Scientist: The target is small ribosomal subunit protein uS9: MSTEVIKITKDAIYATGKRKDAVARVWMLKGTGKIFVNGKVFSQYFKRSVHQLAIEKPLTITKSKDIYDIVATVKGGGMSGQAGAVTHGISKALVVTSPDTRKIVKKNKMLTRDSRTVERKKPGQRKARRKFQFSKR

The starting antibody Fv, with each chain numbered sequentially, is: VH: QVQLVQSGAEVKKPGASVKVSCKAFGYTFTNSLIHWVRQAPGQGLEWVGWIYPGSGSTRYAQKFQGRVTMTRDTSISTAYMELSRLRSDDTAVYYCARDDLDPPTGLDSWGQGTMVTVSS VL: DIQMTQSPSSVSASVGDRVTIACQASQYIFNFLNWYQQRPGKAPQLLIYAASNLYSGVPSRFSGSGSGTDFTLTINSLQPEDFATYYCQQDVTTTDTFGGGTKLEIK

Folding the sequences together gives this model.
Amino acid sequence: MSTEVIKITKDAIYATGKRKDAVARVWMLKGTGKIFVNGKVFSQYFKRSVHQLAIEKPLTITKSKDIYDIVATVKGGGMSGQAGAVTHGISKALVVTSPDTRKIVKKNKMLTRDSRTVERKKPGQRKARRKFQFSKR
Amino acid sequence: QVQLVQSGAEVKKPGASVKVSCKAFGYTFTNSLIHWVRQAPGQGLEWVGWIYPGSGSTRYAQKFQGRVTMTRDTSISTAYMELSRLRSDDTAVYYCARDDLDPPTGLDSWGQGTMVTVSS
Amino acid sequence: DIQMTQSPSSVSASVGDRVTIACQASQYIFNFLNWYQQRPGKAPQLLIYAASNLYSGVPSRFSGSGSGTDFTLTINSLQPEDFATYYCQQDVTTTDTFGGGTKLEIK
Repeated sequence: MSTEVIKITKDAIYATGKRKDAVARVWMLKGTGKIFVNGKVFSQYFKRSVHQLAIEKPLTITKSKDIYDIVATVKGGGMSGQAGAVTHGISKALVVTSPDTRKIVKKNKMLTRDSRTVERKKPGQRKARRKFQFSKR
Repeated sequence: QVQLVQSGAEVKKPGASVKVSCKAFGYTFTNSLIHWVRQAPGQGLEWVGWIYPGSGSTRYAQKFQGRVTMTRDTSISTAYMELSRLRSDDTAVYYCARDDLDPPTGLDSWGQGTMVTVSS
Repeated sequence: DIQMTQSPSSVSASVGDRVTIACQASQYIFNFLNWYQQRPGKAPQLLIYAASNLYSGVPSRFSGSGSGTDFTLTINSLQPEDFATYYCQQDVTTTDTFGGGTKLEIK
């Protein structure tokens, strides 16, 4: 396994990602597919495959896994929230790369953070779905 | 203009608690972290912890775990640090500082500091 | 936790001199390193962020370099107002740490 030094240059694409209690800062650079989180290879930081797959998803759907390096820091929340925050930040960074990439990311709903604290009552969403009395929120 | 305004100096006896406030102006309070950093007389900077006002999530330096509580009131854009079971070596200036998420420029705005003196 | 080691702990120099202050991290921190100036009796102020980016309003005689574990702050052509203590800070993990500081005394 190579331990190549990654320099974050001024031409890196920067984005923030958020999931409830977690916030991520994401830098995306031309590279070979390396992903680092909080100073570690992302698979050493997020040990569960469900988190690793979530983080890779925006790169997979845009066919970008091998062309960008990602360096991220994340704070707050638990591991699931942190993985969501990183994923959201990667998705936002990918949007900047091209119009076609933006369409793919939007179509797969990767740009919306799933933040229930700021989802105010727009008429129709939960109520239009009002299929369950048990839906909290 | 970003500004952090802290509460005034406090004199406490050993064993008491102190709660320092930090009111934020000129930015969206829930889009940055607030760090607390202290400095004993003649000493260097010591990180105490941070709070993310957007969620209330916190992280504390190990040294303060169990004695420090950081909270916030988003309706008045104010962060708080409470330190309990005070000792004479807690005598320090306590600073709050903003850690903005976009752009990430380090601790780019600092409060004026709050002197906390613990003496018997 | 990541330890940040500054050297020297103090330095004495004359107006017009070039001064270099070092900061070493105990593990790899990419470029997540910030520099602060603290004048006596004042709160710290940000000088450099992300190892090499000059913060707005900071004089161009200040510069930062390095990545990974070894970082430097350089002051070209010291001015009397540069009498202060300088701190580095890492920002890569969920906990932050400061270096021990370098006191710059101007003769």

Colleague: Every structure and every effect on binding here is computed from a model's assessment of the interface, rather than measured.

Scientist: The first round swaps N to Q at position 31 of the light chain. What happens?

Colleague: Predicted binding is essentially unchanged. In CDR-L1, light N31 rests against target I8. The longer glutamine keeps that contact and adds a hydrogen bond to the same residue's backbone, without evident benefit. The starting design remains the template, our best design so far.

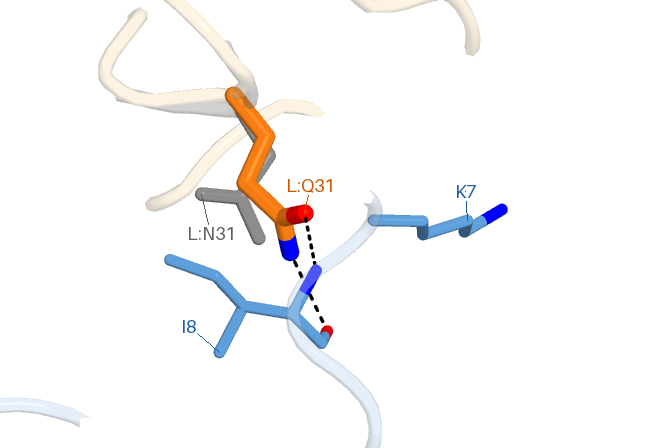
Light N to Q at position 31, with the old side chain gray, the new one orange, and target K7 and I8 blue. Dashes in these pictures mark polar contacts in a single prediction; some don't hold up in repeat predictions, and the text doesn't count them.

Scientist: What about heavy D to M at position 99?

Colleague: That is predicted to bind far worse, so the aspartate stays. From CDR-H3 it forms salt bridges with target R25 and K75. With methionine, the model cannot place the antibody reliably, probably because a neutral side chain leaves those positive charges without their partner.

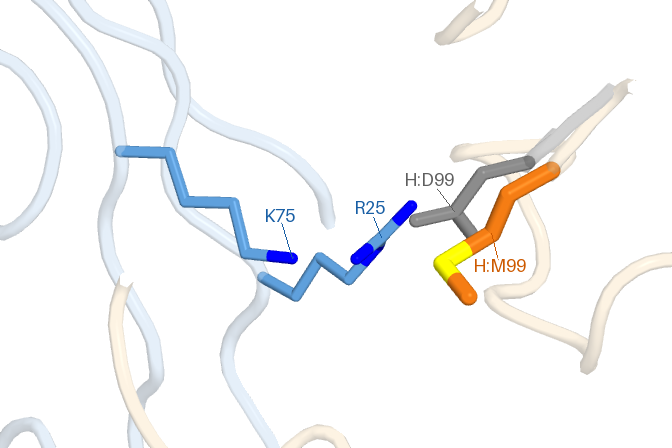
Heavy D to M at position 99, overlaid on the template's pose, with target R25 and K75.

Scientist: And light F to L at position 30?

Colleague: It makes a much poorer predicted binder and is set aside. The CDR-L1 ring lies against target I6, F36, G39 and V71, whereas the leucine variant has no dependable binding arrangement. This template seems to need the larger side chain over that nonpolar patch.

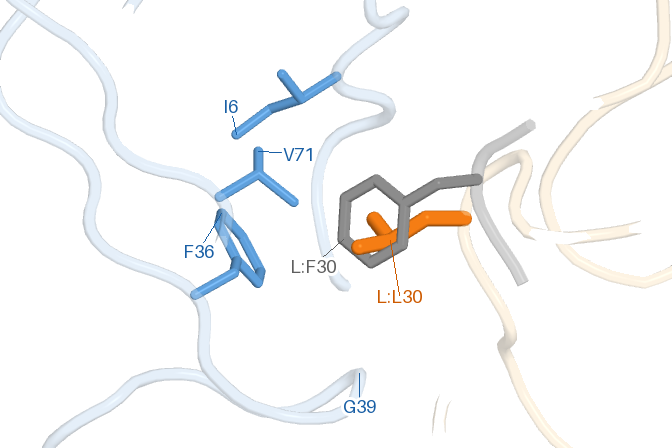
Light F to L at position 30, with target I6, F36, G39 and V71.

Scientist: How does light T to V at position 93 fare?

Colleague: The swap is computed to be strongly unfavorable and is dropped. Light T93, in CDR-L3, only grazes target N38 and K75, yet valine leaves the complex uncertain. Exchanging a hydroxyl for a methyl may matter in these polar surroundings, though such faint contacts hardly explain so large an effect.

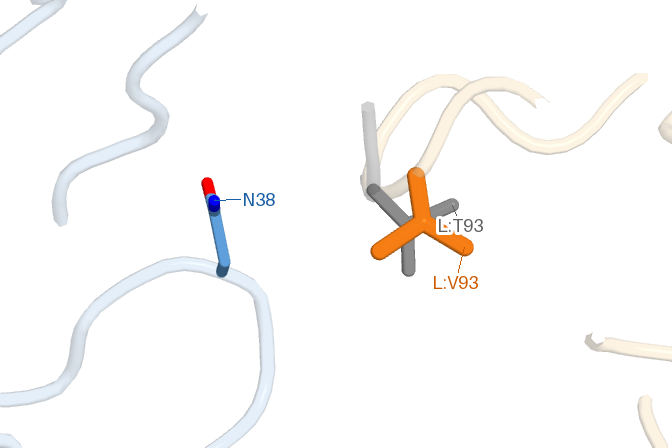
Light T to V at position 93, beside target N38.

Scientist: What comes of heavy L to F at position 33?

Colleague: Predicted binding is greatly improved, and this becomes the template. The CDR-H1 leucine scarcely reaches target R25 and K75. Phenylalanine settles against target V23 and K75, and heavy L101 gains contact with target R25. The broad ring plausibly fills spare room beside the valine and the lysine's hydrocarbon stem.

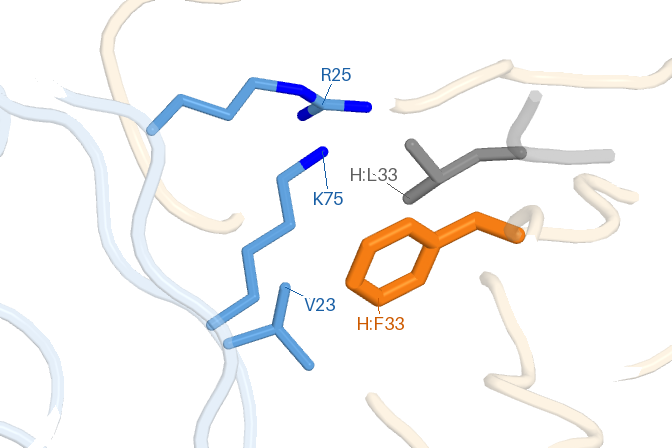
Heavy L to F at position 33, with target V23, R25 and K75.

Scientist: On that template, what does heavy L to D at position 101 do?

Colleague: It is predicted to weaken binding, so leucine is retained. Heavy L101, in CDR-H3, makes a backbone hydrogen bond to target Y14 and leans on target V23 and R25. Aspartate keeps that bond, adds another to target T16 and forms a salt bridge with target R25, which heavy P104 now touches too. The leucine's packing is gone, however, and the new polar links may not repay that loss and the cost of stripping water from a charge.

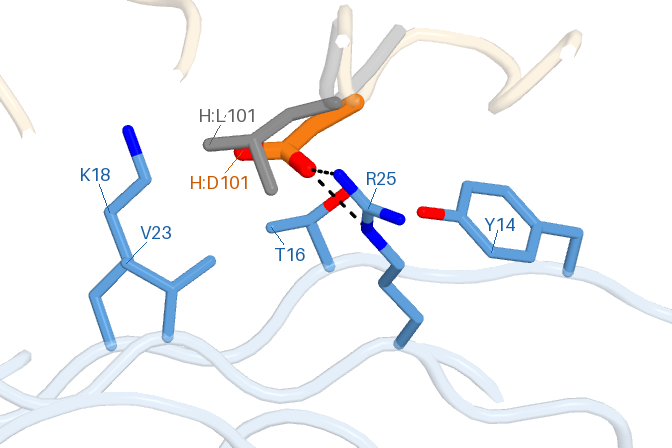
Heavy L to D at position 101, with target Y14, T16, K18, V23 and R25.

Scientist: Further along that loop, what about heavy P to T at position 103?

Colleague: The swap is computed to be about neutral, and the template stands. Neither residue holds a lasting contact with the target. Elsewhere, heavy L101 meets target T16 and light N31 hydrogen-bonds to the backbone of target I8, with no apparent advantage.

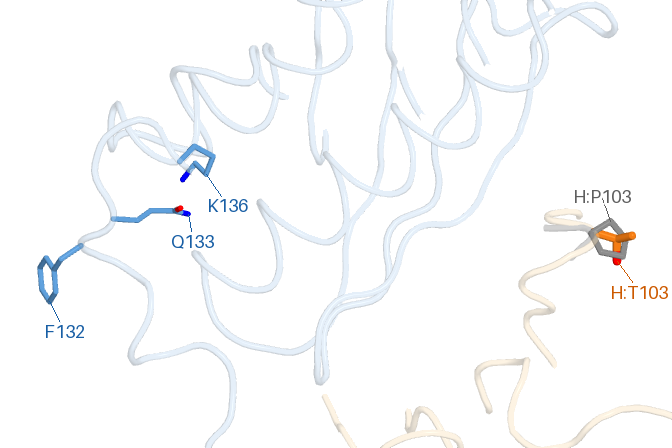
Heavy P to T at position 103, with target F132, Q133 and K136.

Scientist: And heavy T to Y at position 105?

Colleague: Predicted binding is sharply reduced, so threonine stays, although it has no consistent target contact. Tyrosine lies against target Y14 and W27 and hydrogen-bonds to the latter. Heavy P103 also picks up target Y14, and light V92 reaches target N38. But heavy P104 loses its hold on both target Y14 and W27. The bulky newcomer seems to displace a CDR-H3 proline that suits those rings better.

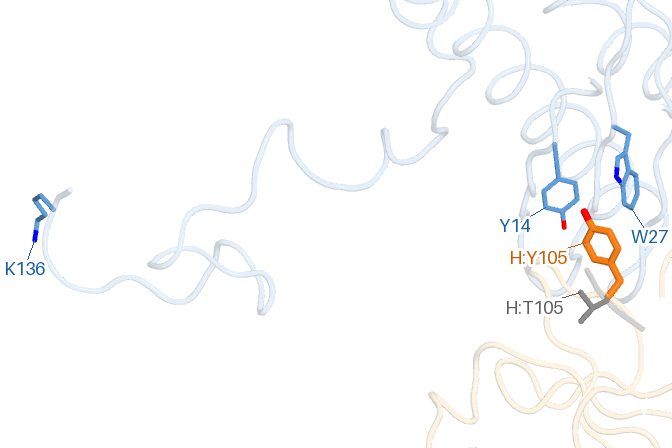
Heavy T to Y at position 105, with target Y14, W27 and K136.

Scientist: What is the call on heavy S to D at position 55?

Colleague: This variant is a far poorer predicted binder and is not kept. The CDR-H2 serine sits against target D21. Aspartate sits there too, bringing two negative charges together, and heavy Y52 loses a hydrogen bond to target K18. Repulsion that unsettles the loop is the likely cause.

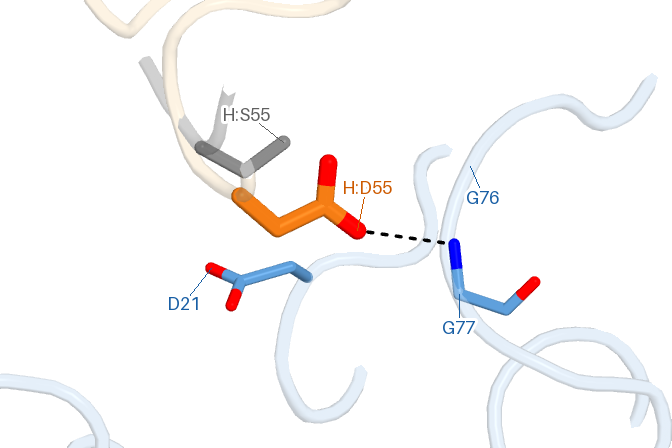
Heavy S to D at position 55, with target D21, G76 and G77.

Scientist: How about heavy D to T at position 102?

Colleague: It is predicted to bind about as well as the template, which carries on unaltered. The CDR-H3 aspartate just brushes target Y14, and threonine brushes target Y14 and T16. The charge here appears dispensable.

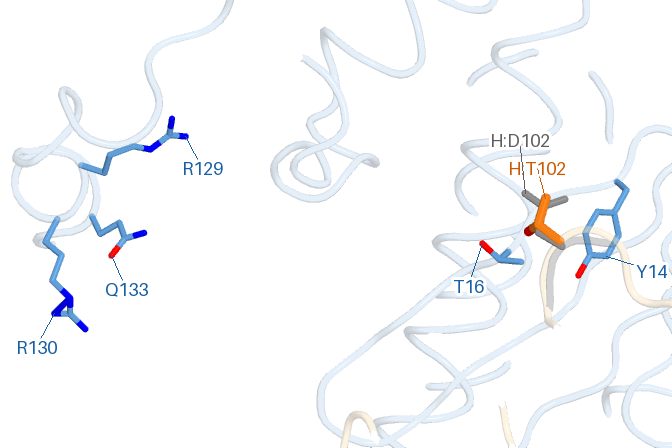
Heavy D to T at position 102, with target Y14, T16, R129, R130 and Q133.

Scientist: Back in CDR-L3, what follows from light T to N at position 93?

Colleague: That is predicted to strengthen binding, and it joins the template. Where threonine only skims target N38 and K75, asparagine fits against target N38. Taken with the valine round, this suggests the site prefers a polar group, with the amide reaching its neighbor better than the hydroxyl does.

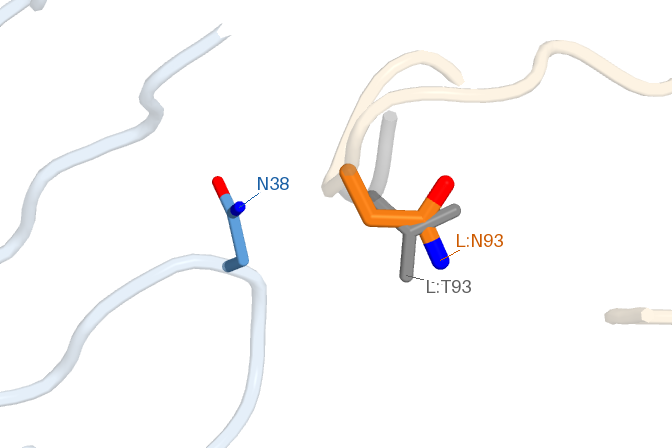
Light T to N at position 93, beside target N38.

Scientist: And next door, light T to E at position 94?

Colleague: The swap is computed to be favorable and is carried forward. Like threonine, glutamate lies against target K75, but it also hydrogen-bonds to target Q82 and the backbone of target G76. Its length probably brings those partners within reach. A negative charge may also suit the nearby lysine, though no salt bridge is predicted.

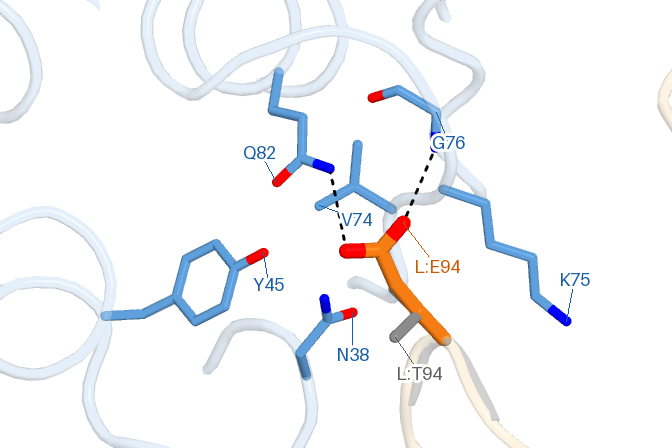
Light T to E at position 94, with target N38, Y45, V74, K75, G76 and Q82.

Scientist: What does heavy D to Y at position 102 give?

Colleague: Predicted binding is about the same, so the template keeps aspartate. In place of a glancing touch on target Y14, tyrosine presses against target Y14 and T16, hydrogen-bonding to the latter's backbone and side chain. The contacts do not explain why this brings no gain.

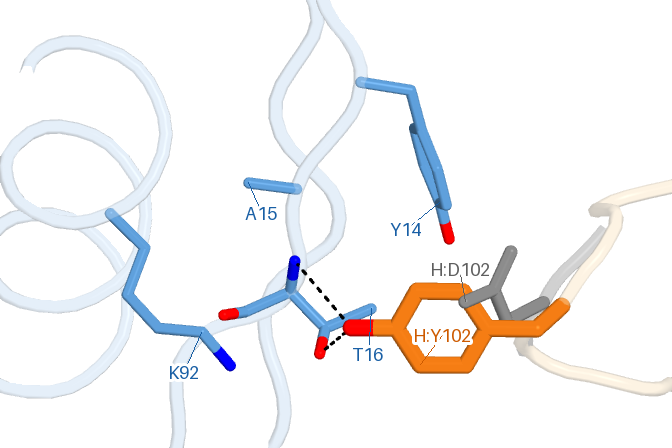
Heavy D to Y at position 102, with target Y14, A15, T16 and K92.

Scientist: How does light F to L at position 30 fare on the current template?

Colleague: This time it is computed to be roughly neutral, and phenylalanine stays. Leucine still meets target I6, G39 and V71 but misses target F36. Light N31 gains a hydrogen bond to the backbone of target I8, while light Y28 parts from target V5. The swaps adopted since the earlier attempt may steady the complex enough to tolerate leucine, though none can be singled out.

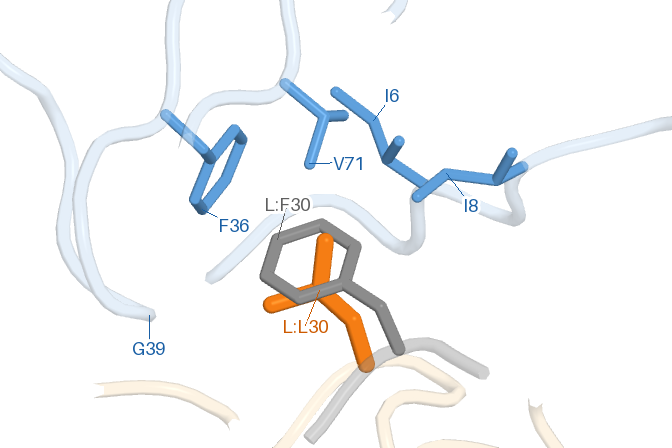
Light F to L at position 30, with target I6, I8, F36, G39 and V71.

Scientist: Which design is best overall?

Colleague: The one combining heavy L to F at position 33, light T to N at position 93 and light T to E at position 94. It is predicted to bind far better than the start, with a confidently modelled interface: VH: QVQLVQSGAEVKKPGASVKVSCKAFGYTFTNSFIHWVRQAPGQGLEWVGWIYPGSGSTRYAQKFQGRVTMTRDTSISTAYMELSRLRSDDTAVYYCARDDLDPPTGLDSWGQGTMVTVSS VL: DIQMTQSPSSVSASVGDRVTIACQASQYIFNFLNWYQQRPGKAPQLLIYAASNLYSGVPSRFSGSGSGTDFTLTINSLQPEDFATYYCQQDVNETDTFGGGTKLEIK

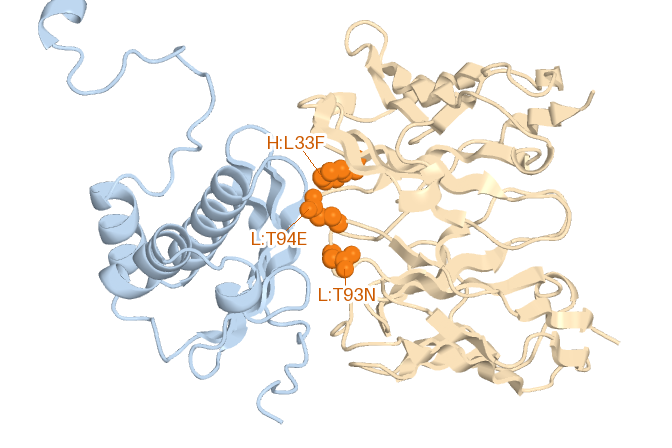
The whole final complex, with the target pale blue, the binder pale orange and side chains that differ from the start as orange spheres.

Scientist: So what does this target want from a binder?

Colleague: The predictions favor aspartate at heavy 99 for target R25 and K75, an aromatic ring at heavy 33 and nonpolar leucine at heavy 101 around target V23, and heavy P104 left against target Y14 and W27. On the light chain, they favor a polar amide at 93, glutamate at 94 reaching target G76 and Q82, and a hydrophobic residue at 30, where phenylalanine is the safer choice across templates. Heavy W50, heavy Y52 and light F32 add aromatic contacts, though no round tests them.

The predictions argue against aspartate at heavy 55 or 101, a bulky ring at heavy 105, and valine at light 93. Extra hydrogen bonds at light 31 or heavy 102 bring no computed gain, and new contacts look most useful when the existing packing survives.